Side-chain replacements in a minibinder against a Campylobacterales nucleotidyltransferase

The starting design is a helical minibinder of 67 residues that lays its first two helices against the target, a polymerase beta nucleotidyltransferase domain-containing protein from Campylobacterales. All structures here are predicted, and every outcome is computed from their interfaces, not measured.

Target sequence: MLNEKTRFYGRTKKIDIEVLKNVFNSDRFVYIDIVLLFGSRAVGSYHERSDYDFAVLADEGENRSWGTLSSIWNDIGSSLKLDEVDYDVVDLREATDEMKKSIKKGYVILKGENDDISRILG

Starting binder sequence: SRAEWAKLDRQHRQAKKLIRKQKSEAVYEEIARYLRSVRDRAEDPAFAERVQAVLDDLRPVFEEVMQ

Structure prediction before any mutation:
Amino acid sequence: MLNEKTRFYGRTKKIDIEVLKNVFNSDRFVYIDIVLLFGSRAVGSYHERSDYDFAVLADEGENRSWGTLSSIWNDIGSSLKLDEVDYDVVDLREATDEMKKSIKKGYVILKGENDDISRILG
Amino acid sequence: SRAEWAKLDRQHRQAKKLIRKQKSEAVYEEIARYLRSVRDRAEDPAFAERVQAVLDDLRPVFEEVMQ
């Protein structure tokens, strides 16, 4: 017997992986070097309320600040038309060992080179 | 302006989510450094005070995740 039912008051928008790749490889995100999808939506263990988990690495130059990550966060939501409660963004530059382990459980490369990503994740 | 206040409110929510998810002193310090810069450059004293309130709210969030 499948789950009798779970009443959800809202659903996270379902977005095909190919759409995600097209958005992140567009001119709007040229300043982002790497984008990974990880978490439940990457490994297929998600439900309709599951968040999208994105890990990003951007070229911020010498004047890097958290304000840049915040702007990236906003641009992602706007481009994908996601509510702010439906996704999270983490900074690969500042990923802890525990965060890297979580990502390595399973991820989808949306943007970036496989060798570079493997080197960062270790 | 209204846009600046809305941006700060959004950044406040983003900061709390990130602190809880990454649980990193480096992340917290980067956020705090950015917000102190925003506070110090603010021309409107009320806005500067609101930025300080955000900083004050983020500290216990960070302390909680590091326990």

Binder Gln11, Gln14, Ala15 and Leu18 in helix 1, with Glu30, Ile31 and Tyr34 in helix 2, gather around target Trp66. Along helix 1, binder Arg13, Lys17 and Lys21 form salt bridges to acidic target residues. Each mutant is made from and compared with the parent, the best design at that point.

The first mutant has glutamine in place of Lys21 and phenylalanine in place of Glu30. The lysine pairs with target Asp53 and Asp88, while the glutamate pairs with target Arg64 and rests on Trp66. The mutant ranks worse. Its placement on the target is too uncertain to read contacts from. Neither new side chain can form a salt bridge, but their effects cannot be separated.

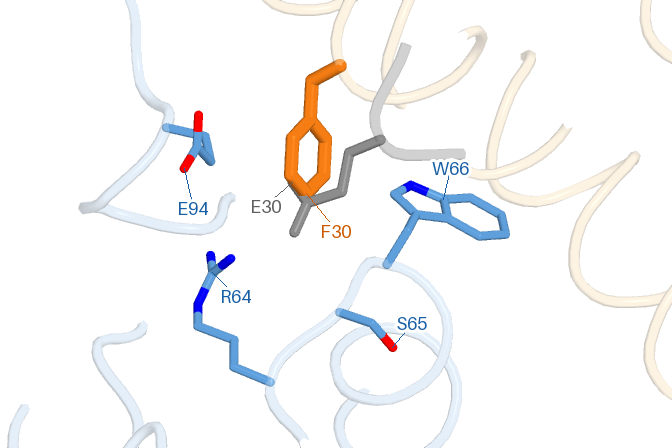
Phenylalanine in place of binder Glu30 near target Arg64, Trp66 and Glu94, with the old side chain gray, the new one orange and target residues blue. Each close-up shows one of several predicted models, with close polar atoms joined by dashes; the discussion ignores those that don't recur across predictions.

Next come glutamate in place of Gln14 and methionine in place of Val27. Gln14 lies against target Trp66 and Trp73 and hydrogen bonds to Ser70 and Asn74, while Val27 touches target Glu94. The pair is expected to hurt, and no reliable complex emerges. Burying a charge between tryptophans may be costly, although the longer methionine could also contribute.

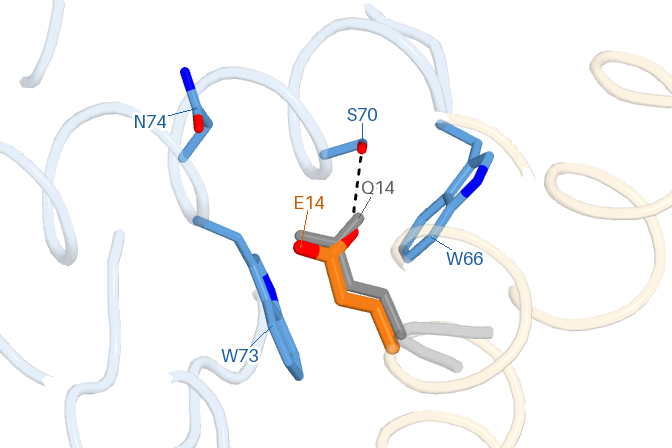
Glutamate in place of binder Gln14, with target Trp66, Ser70, Trp73 and Asn74.

Another mutant carries aspartate in place of Lys21, the partner of target Asp53 and Asp88, and glutamate in place of Gln22, which hydrogen bonds to the target backbone at Asp91 and Glu94. It ranks far worse. The prediction cannot settle on a binding mode, plausibly because the new carboxylates are repelled by this acidic surface.

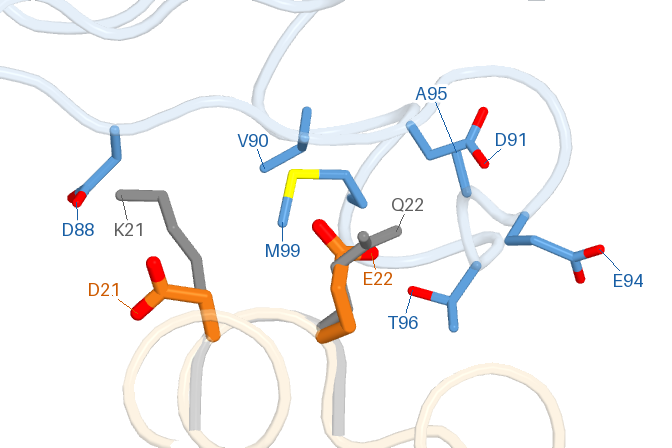
Aspartate and glutamate in place of binder Lys21 and Gln22, overlaid on the parent's pose near target Asp88, Asp91 and Glu94.

Leucine in place of Gln22 is combined with phenylalanine in place of Tyr34. Besides its backbone bonds, Gln22 touches target Val90, and Tyr34 covers target Trp66 and Gly67. The result ranks worse and cannot be placed with confidence. Both replacements remove polar groups, and leucine's inability to make the glutamine's hydrogen bonds is one possible cause.

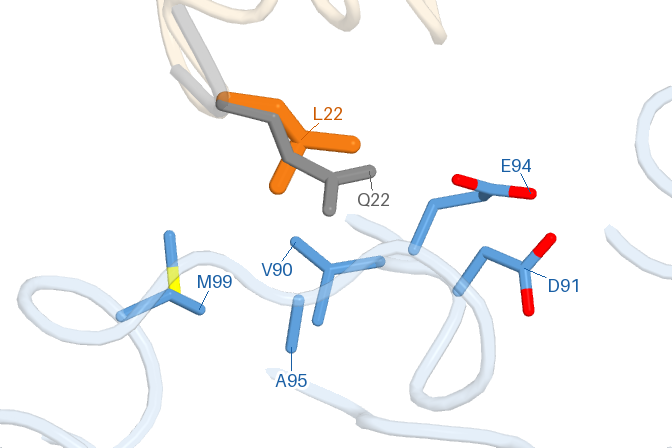
Leucine in place of binder Gln22, overlaid on the parent's pose beside target Val90, Asp91 and Glu94.

The following mutant has glutamate in place of Lys17 and glycine in place of Gln22, again altering the contact with target Val90, Asp91 and Glu94. Lys17 lies on target Trp73, pairs with Asp88 and bonds to the backbone of Glu84 and Tyr87. These replacements are expected to hurt greatly. No dependable pose is available, but the reversed charge probably repels target Asp88, and glycine may weaken the helix as well as removing a side chain.

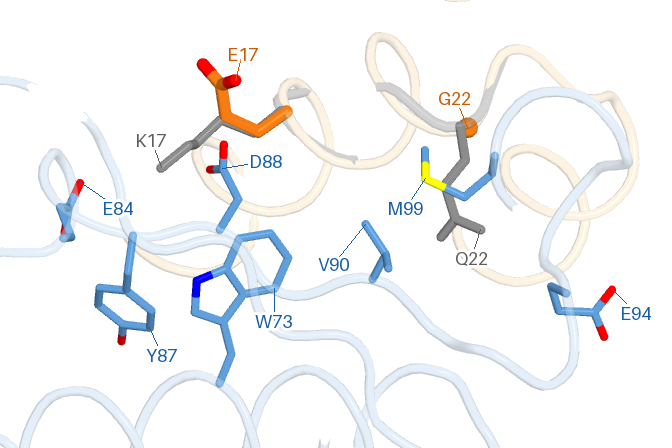
Glutamate and glycine in place of binder Lys17 and Gln22, overlaid on the parent's pose with target Trp73, Glu84, Asp88 and Val90.

Threonine in place of Ser24 alters a binder loop residue that only grazes target Thr96. The ranking is essentially unchanged, and the parent stays. With its extra methyl group, threonine does settle against Thr96, but this peripheral contact seems to count for little.

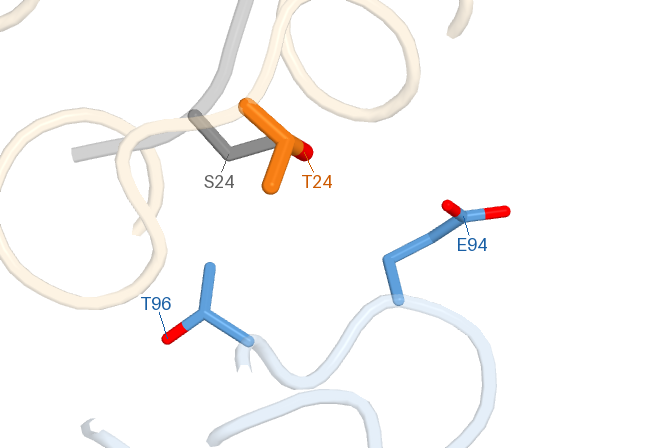
Threonine in place of binder Ser24, near target Glu94 and Thr96.

Asparagine in place of Tyr34 changes the helix 2 residue lying over target Trp66 and Gly67. This mutant ranks worse, and its docking is uncertain. A short amide presumably cannot cover the surface that the aromatic ring does.

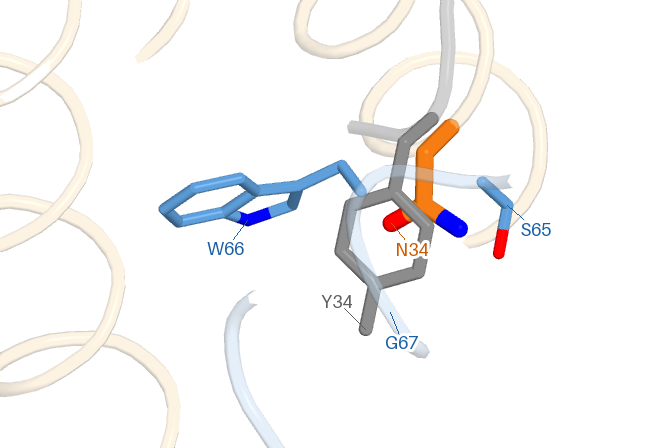
Asparagine in place of binder Tyr34, with target Ser65, Trp66 and Gly67.

Asparagine is then put in place of Glu30, which pairs with target Arg64, touches Trp66 and sits near the acidic Asp91 and Glu94. The replacement is expected to help, and this mutant becomes the parent. Asn30 hydrogen bonds to target Glu94, while binder Gln22 shifts to target Thr96 and Met99. Relief of charge repulsion probably outweighs the lost salt bridge. The earlier phenylalanine also removed this charge, but it is bulkier and came with the loss of binder Lys21.

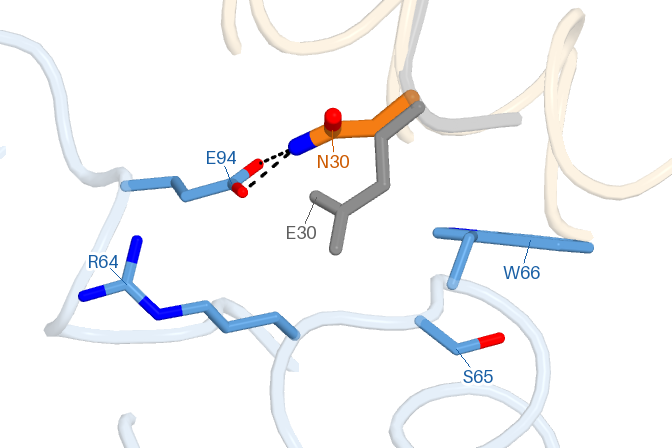
Asparagine in place of binder Glu30, with target Arg64, Trp66 and Glu94.

On this parent, leucine goes in place of Arg10, a helix 1 residue in marginal contact with target Asn74 and Glu84. The mutant ranks worse. Leucine rests against Glu84, but a nonpolar group is likely a poorer neighbour for that carboxylate than a positive charge.

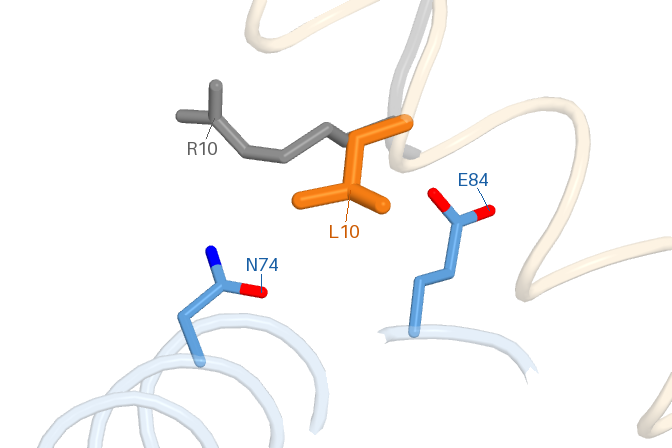
Leucine in place of binder Arg10, near target Asn74 and Glu84.

Tyrosine in place of His12 comes together with arginine in place of Lys21. His12 has no consistent target contact, whereas Lys21 pairs with target Asp53 and Asp88 and now touches both Val90 and Met99. The combination ranks better, and both replacements are carried forward. Arg21 keeps the salt bridges and lies against target Phe38 and Met99, while binder Leu18 regains contact with target Trp73 and Val90. Tyr12 stays off the interface, so the broad guanidinium group of arginine is the likelier cause, though no mutant isolates it.

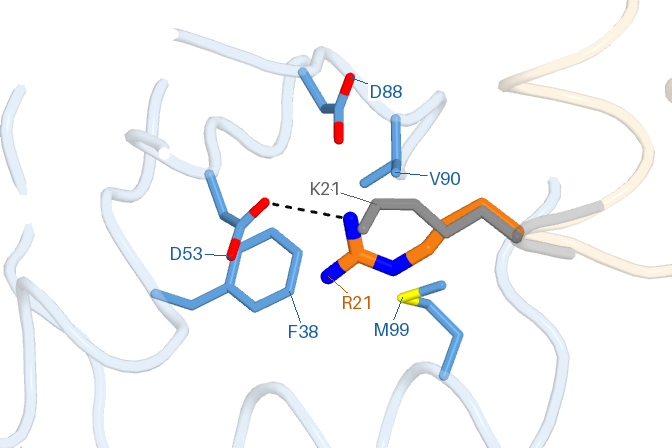
Arginine in place of binder Lys21, among target Phe38, Asp53, Asp88 and Met99.

Glutamate in place of Ala6 changes a site early in helix 1 with no lasting target contact. It is expected to hurt. The glutamate finds no partner either, and binder Leu18 loses touch with target Val90. Local contacts do not explain the result.

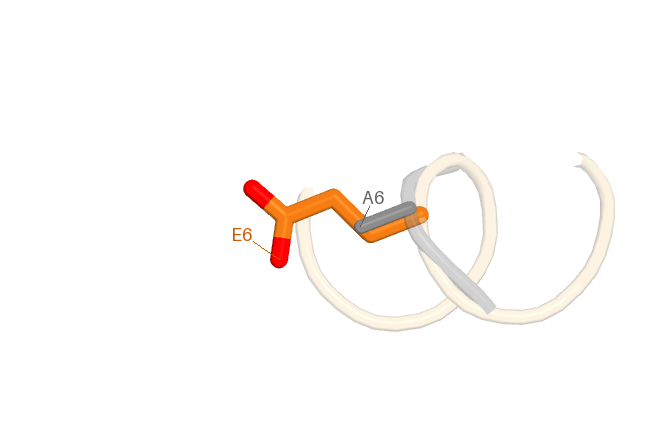
Glutamate in place of binder Ala6, with no target residue near enough to draw.

The next mutant has glutamate in place of Arg10, at the fringe of target Asn74 and Glu84, and asparagine in place of Ala26, which just reaches target Glu94. It ranks worse, even though Glu10 hydrogen bonds to target Asn74 and Asn26 to target Glu94. Reversing the charge near target Glu84 may cost more than these bonds return.

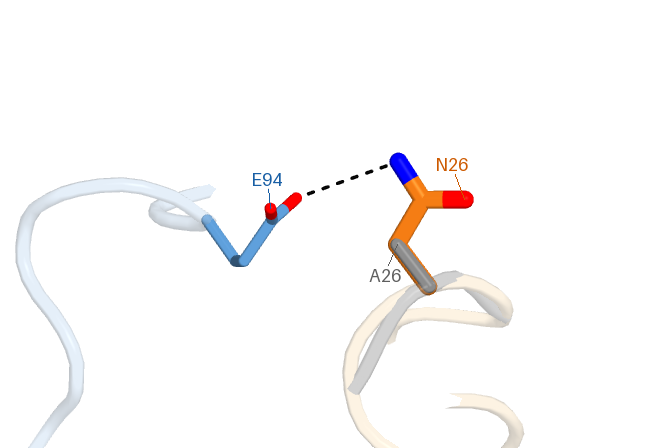
Asparagine in place of binder Ala26, beside target Glu94.

Leucine in place of Arg10, still only loosely touching target Asn74 and Glu84, recurs on the parent that now carries Tyr12 and Arg21. Here it ranks far worse. Leucine again meets Glu84, and binder Leu18 trades target Val90 for Trp66. Every replacement at position 10 removes a positive charge, suggesting that this charge matters even without a salt bridge. The contacts do not clearly account for the larger penalty here.

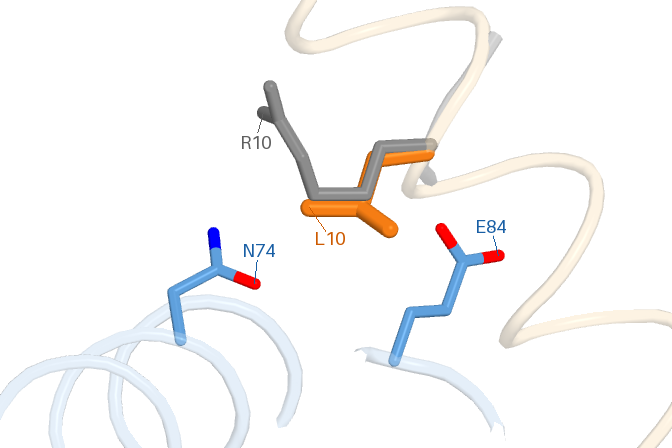
Leucine in place of binder Arg10, with target Asn74 and Glu84 alongside.

Proline in place of Arg13, the salt-bridge partner of target Glu84, accompanies valine in place of Ala26, which skims target Glu94. Together they are expected to hurt badly. Valine makes fuller contact with Glu94, but proline scarcely reaches Glu84, and binder Gln14 no longer packs against target Ser70. The lost ion pair and a proline within helix 1 are the likely liabilities.

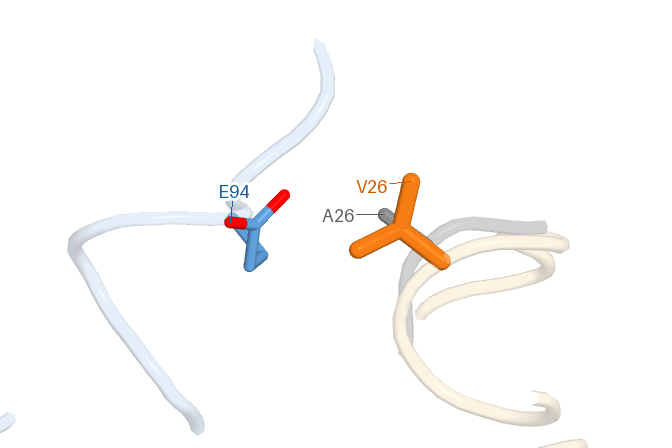
Valine in place of binder Ala26, next to target Glu94.

Histidine in place of Arg13 is tried with lysine in place of Leu18. The arginine pairs with target Glu84, and the leucine sits on target Trp73 and Val90. This mutant ranks far worse and yields no trustworthy pose. Mostly neutral histidine would weaken the ion pair, while lysine would bring a charge into a nonpolar patch; either could be responsible.

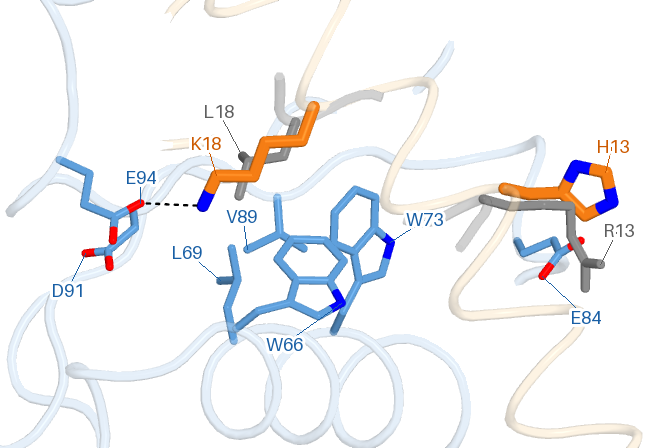
Histidine and lysine in place of binder Arg13 and Leu18, with target Trp66, Leu69, Trp73 and Glu84.

Methionine in place of Leu18, on target Trp73 and Val90, is paired with alanine in place of Asp56, a helix 3 residue with no regular target contact. The mutant ranks far better and becomes the parent. Met18 keeps the leucine's contacts and also reaches target Leu69 and Asp91, although binder Gln22 loses its bond to the backbone of target Glu94. Ala56 remains off the interface. The longer, flexible methionine may fill this patch more completely than branched leucine.

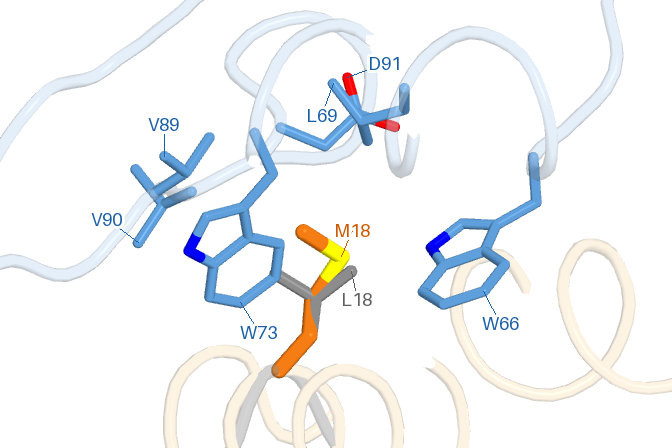
Methionine in place of binder Leu18, among target Leu69, Trp73, Val90 and Asp91.

Glutamine in place of Met18 changes the side chain that now spans target Leu69, Trp73, Val90 and Asp91. It is expected to hurt. Gln18 hydrogen bonds to target Trp66 but retains only Trp73 of those partners, and binder Gln22 loses its hold on target Val90 and Asp91. Since glutamine and methionine are similar in length, the site appears to need nonpolar character as well as reach.

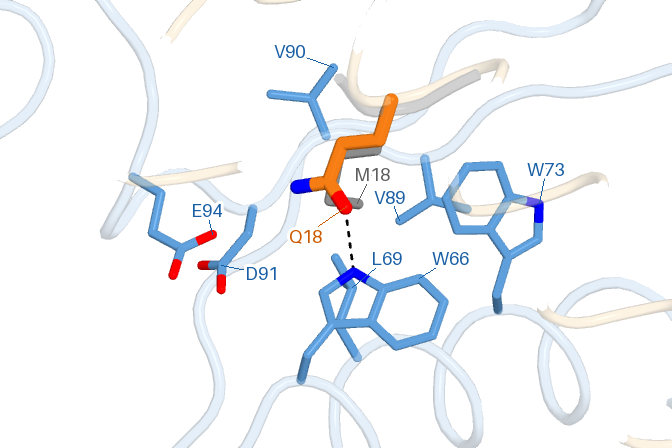
Glutamine in place of binder Met18, with target Trp66, Leu69, Trp73 and Val90.

Aspartate in place of Ala56 restores the original helix 3 residue at a site without target partners. The ranking is about level, so the parent keeps alanine. Aspartate likewise makes no stable contact, and its negligible effect points to Met18 as the source of the earlier gain.

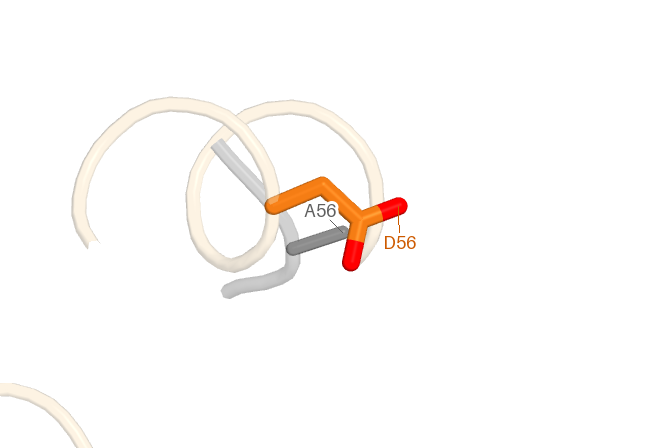
Aspartate in place of binder Ala56, with no target residue close enough to show.

The best design overall carries Tyr12, Met18, Arg21, Asn30 and Ala56. It ranks far better than the starting design, and its interface is predicted with confidence.

Final binder sequence: SRAEWAKLDRQYRQAKKMIRRQKSEAVYENIARYLRSVRDRAEDPAFAERVQAVLADLRPVFEEVMQ

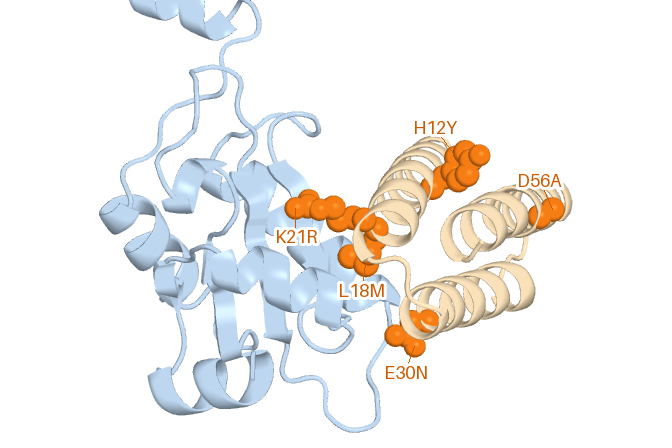
The final complex, with the target pale blue, the binder pale orange and side chains that differ from the start as orange spheres.

The predictions favor a binder that covers the target's tryptophans and meets the neighbouring acids with positive charge. Binder Gln11, Gln14, Ala15, Ile31 and aromatic Tyr34 enclose target Trp66, with the neutral glutamines also bonding to target Ser70. Position 18 does best with a long, flexible, nonpolar side chain that reaches target Leu69, Trp73 and Val90. Basic residues are favored at binder positions 13, 17 and 21, facing target Glu84, Asp88 and Asp53, although that evidence comes from paired replacements, and arginine is also worth keeping at position 10. Neutral amides suit positions 22 and 30, near target Asp91 and Glu94. The predictions disfavor added acids along helix 1, proline or glycine within it, polar or charged residues at position 18, and loss of the ring at position 34.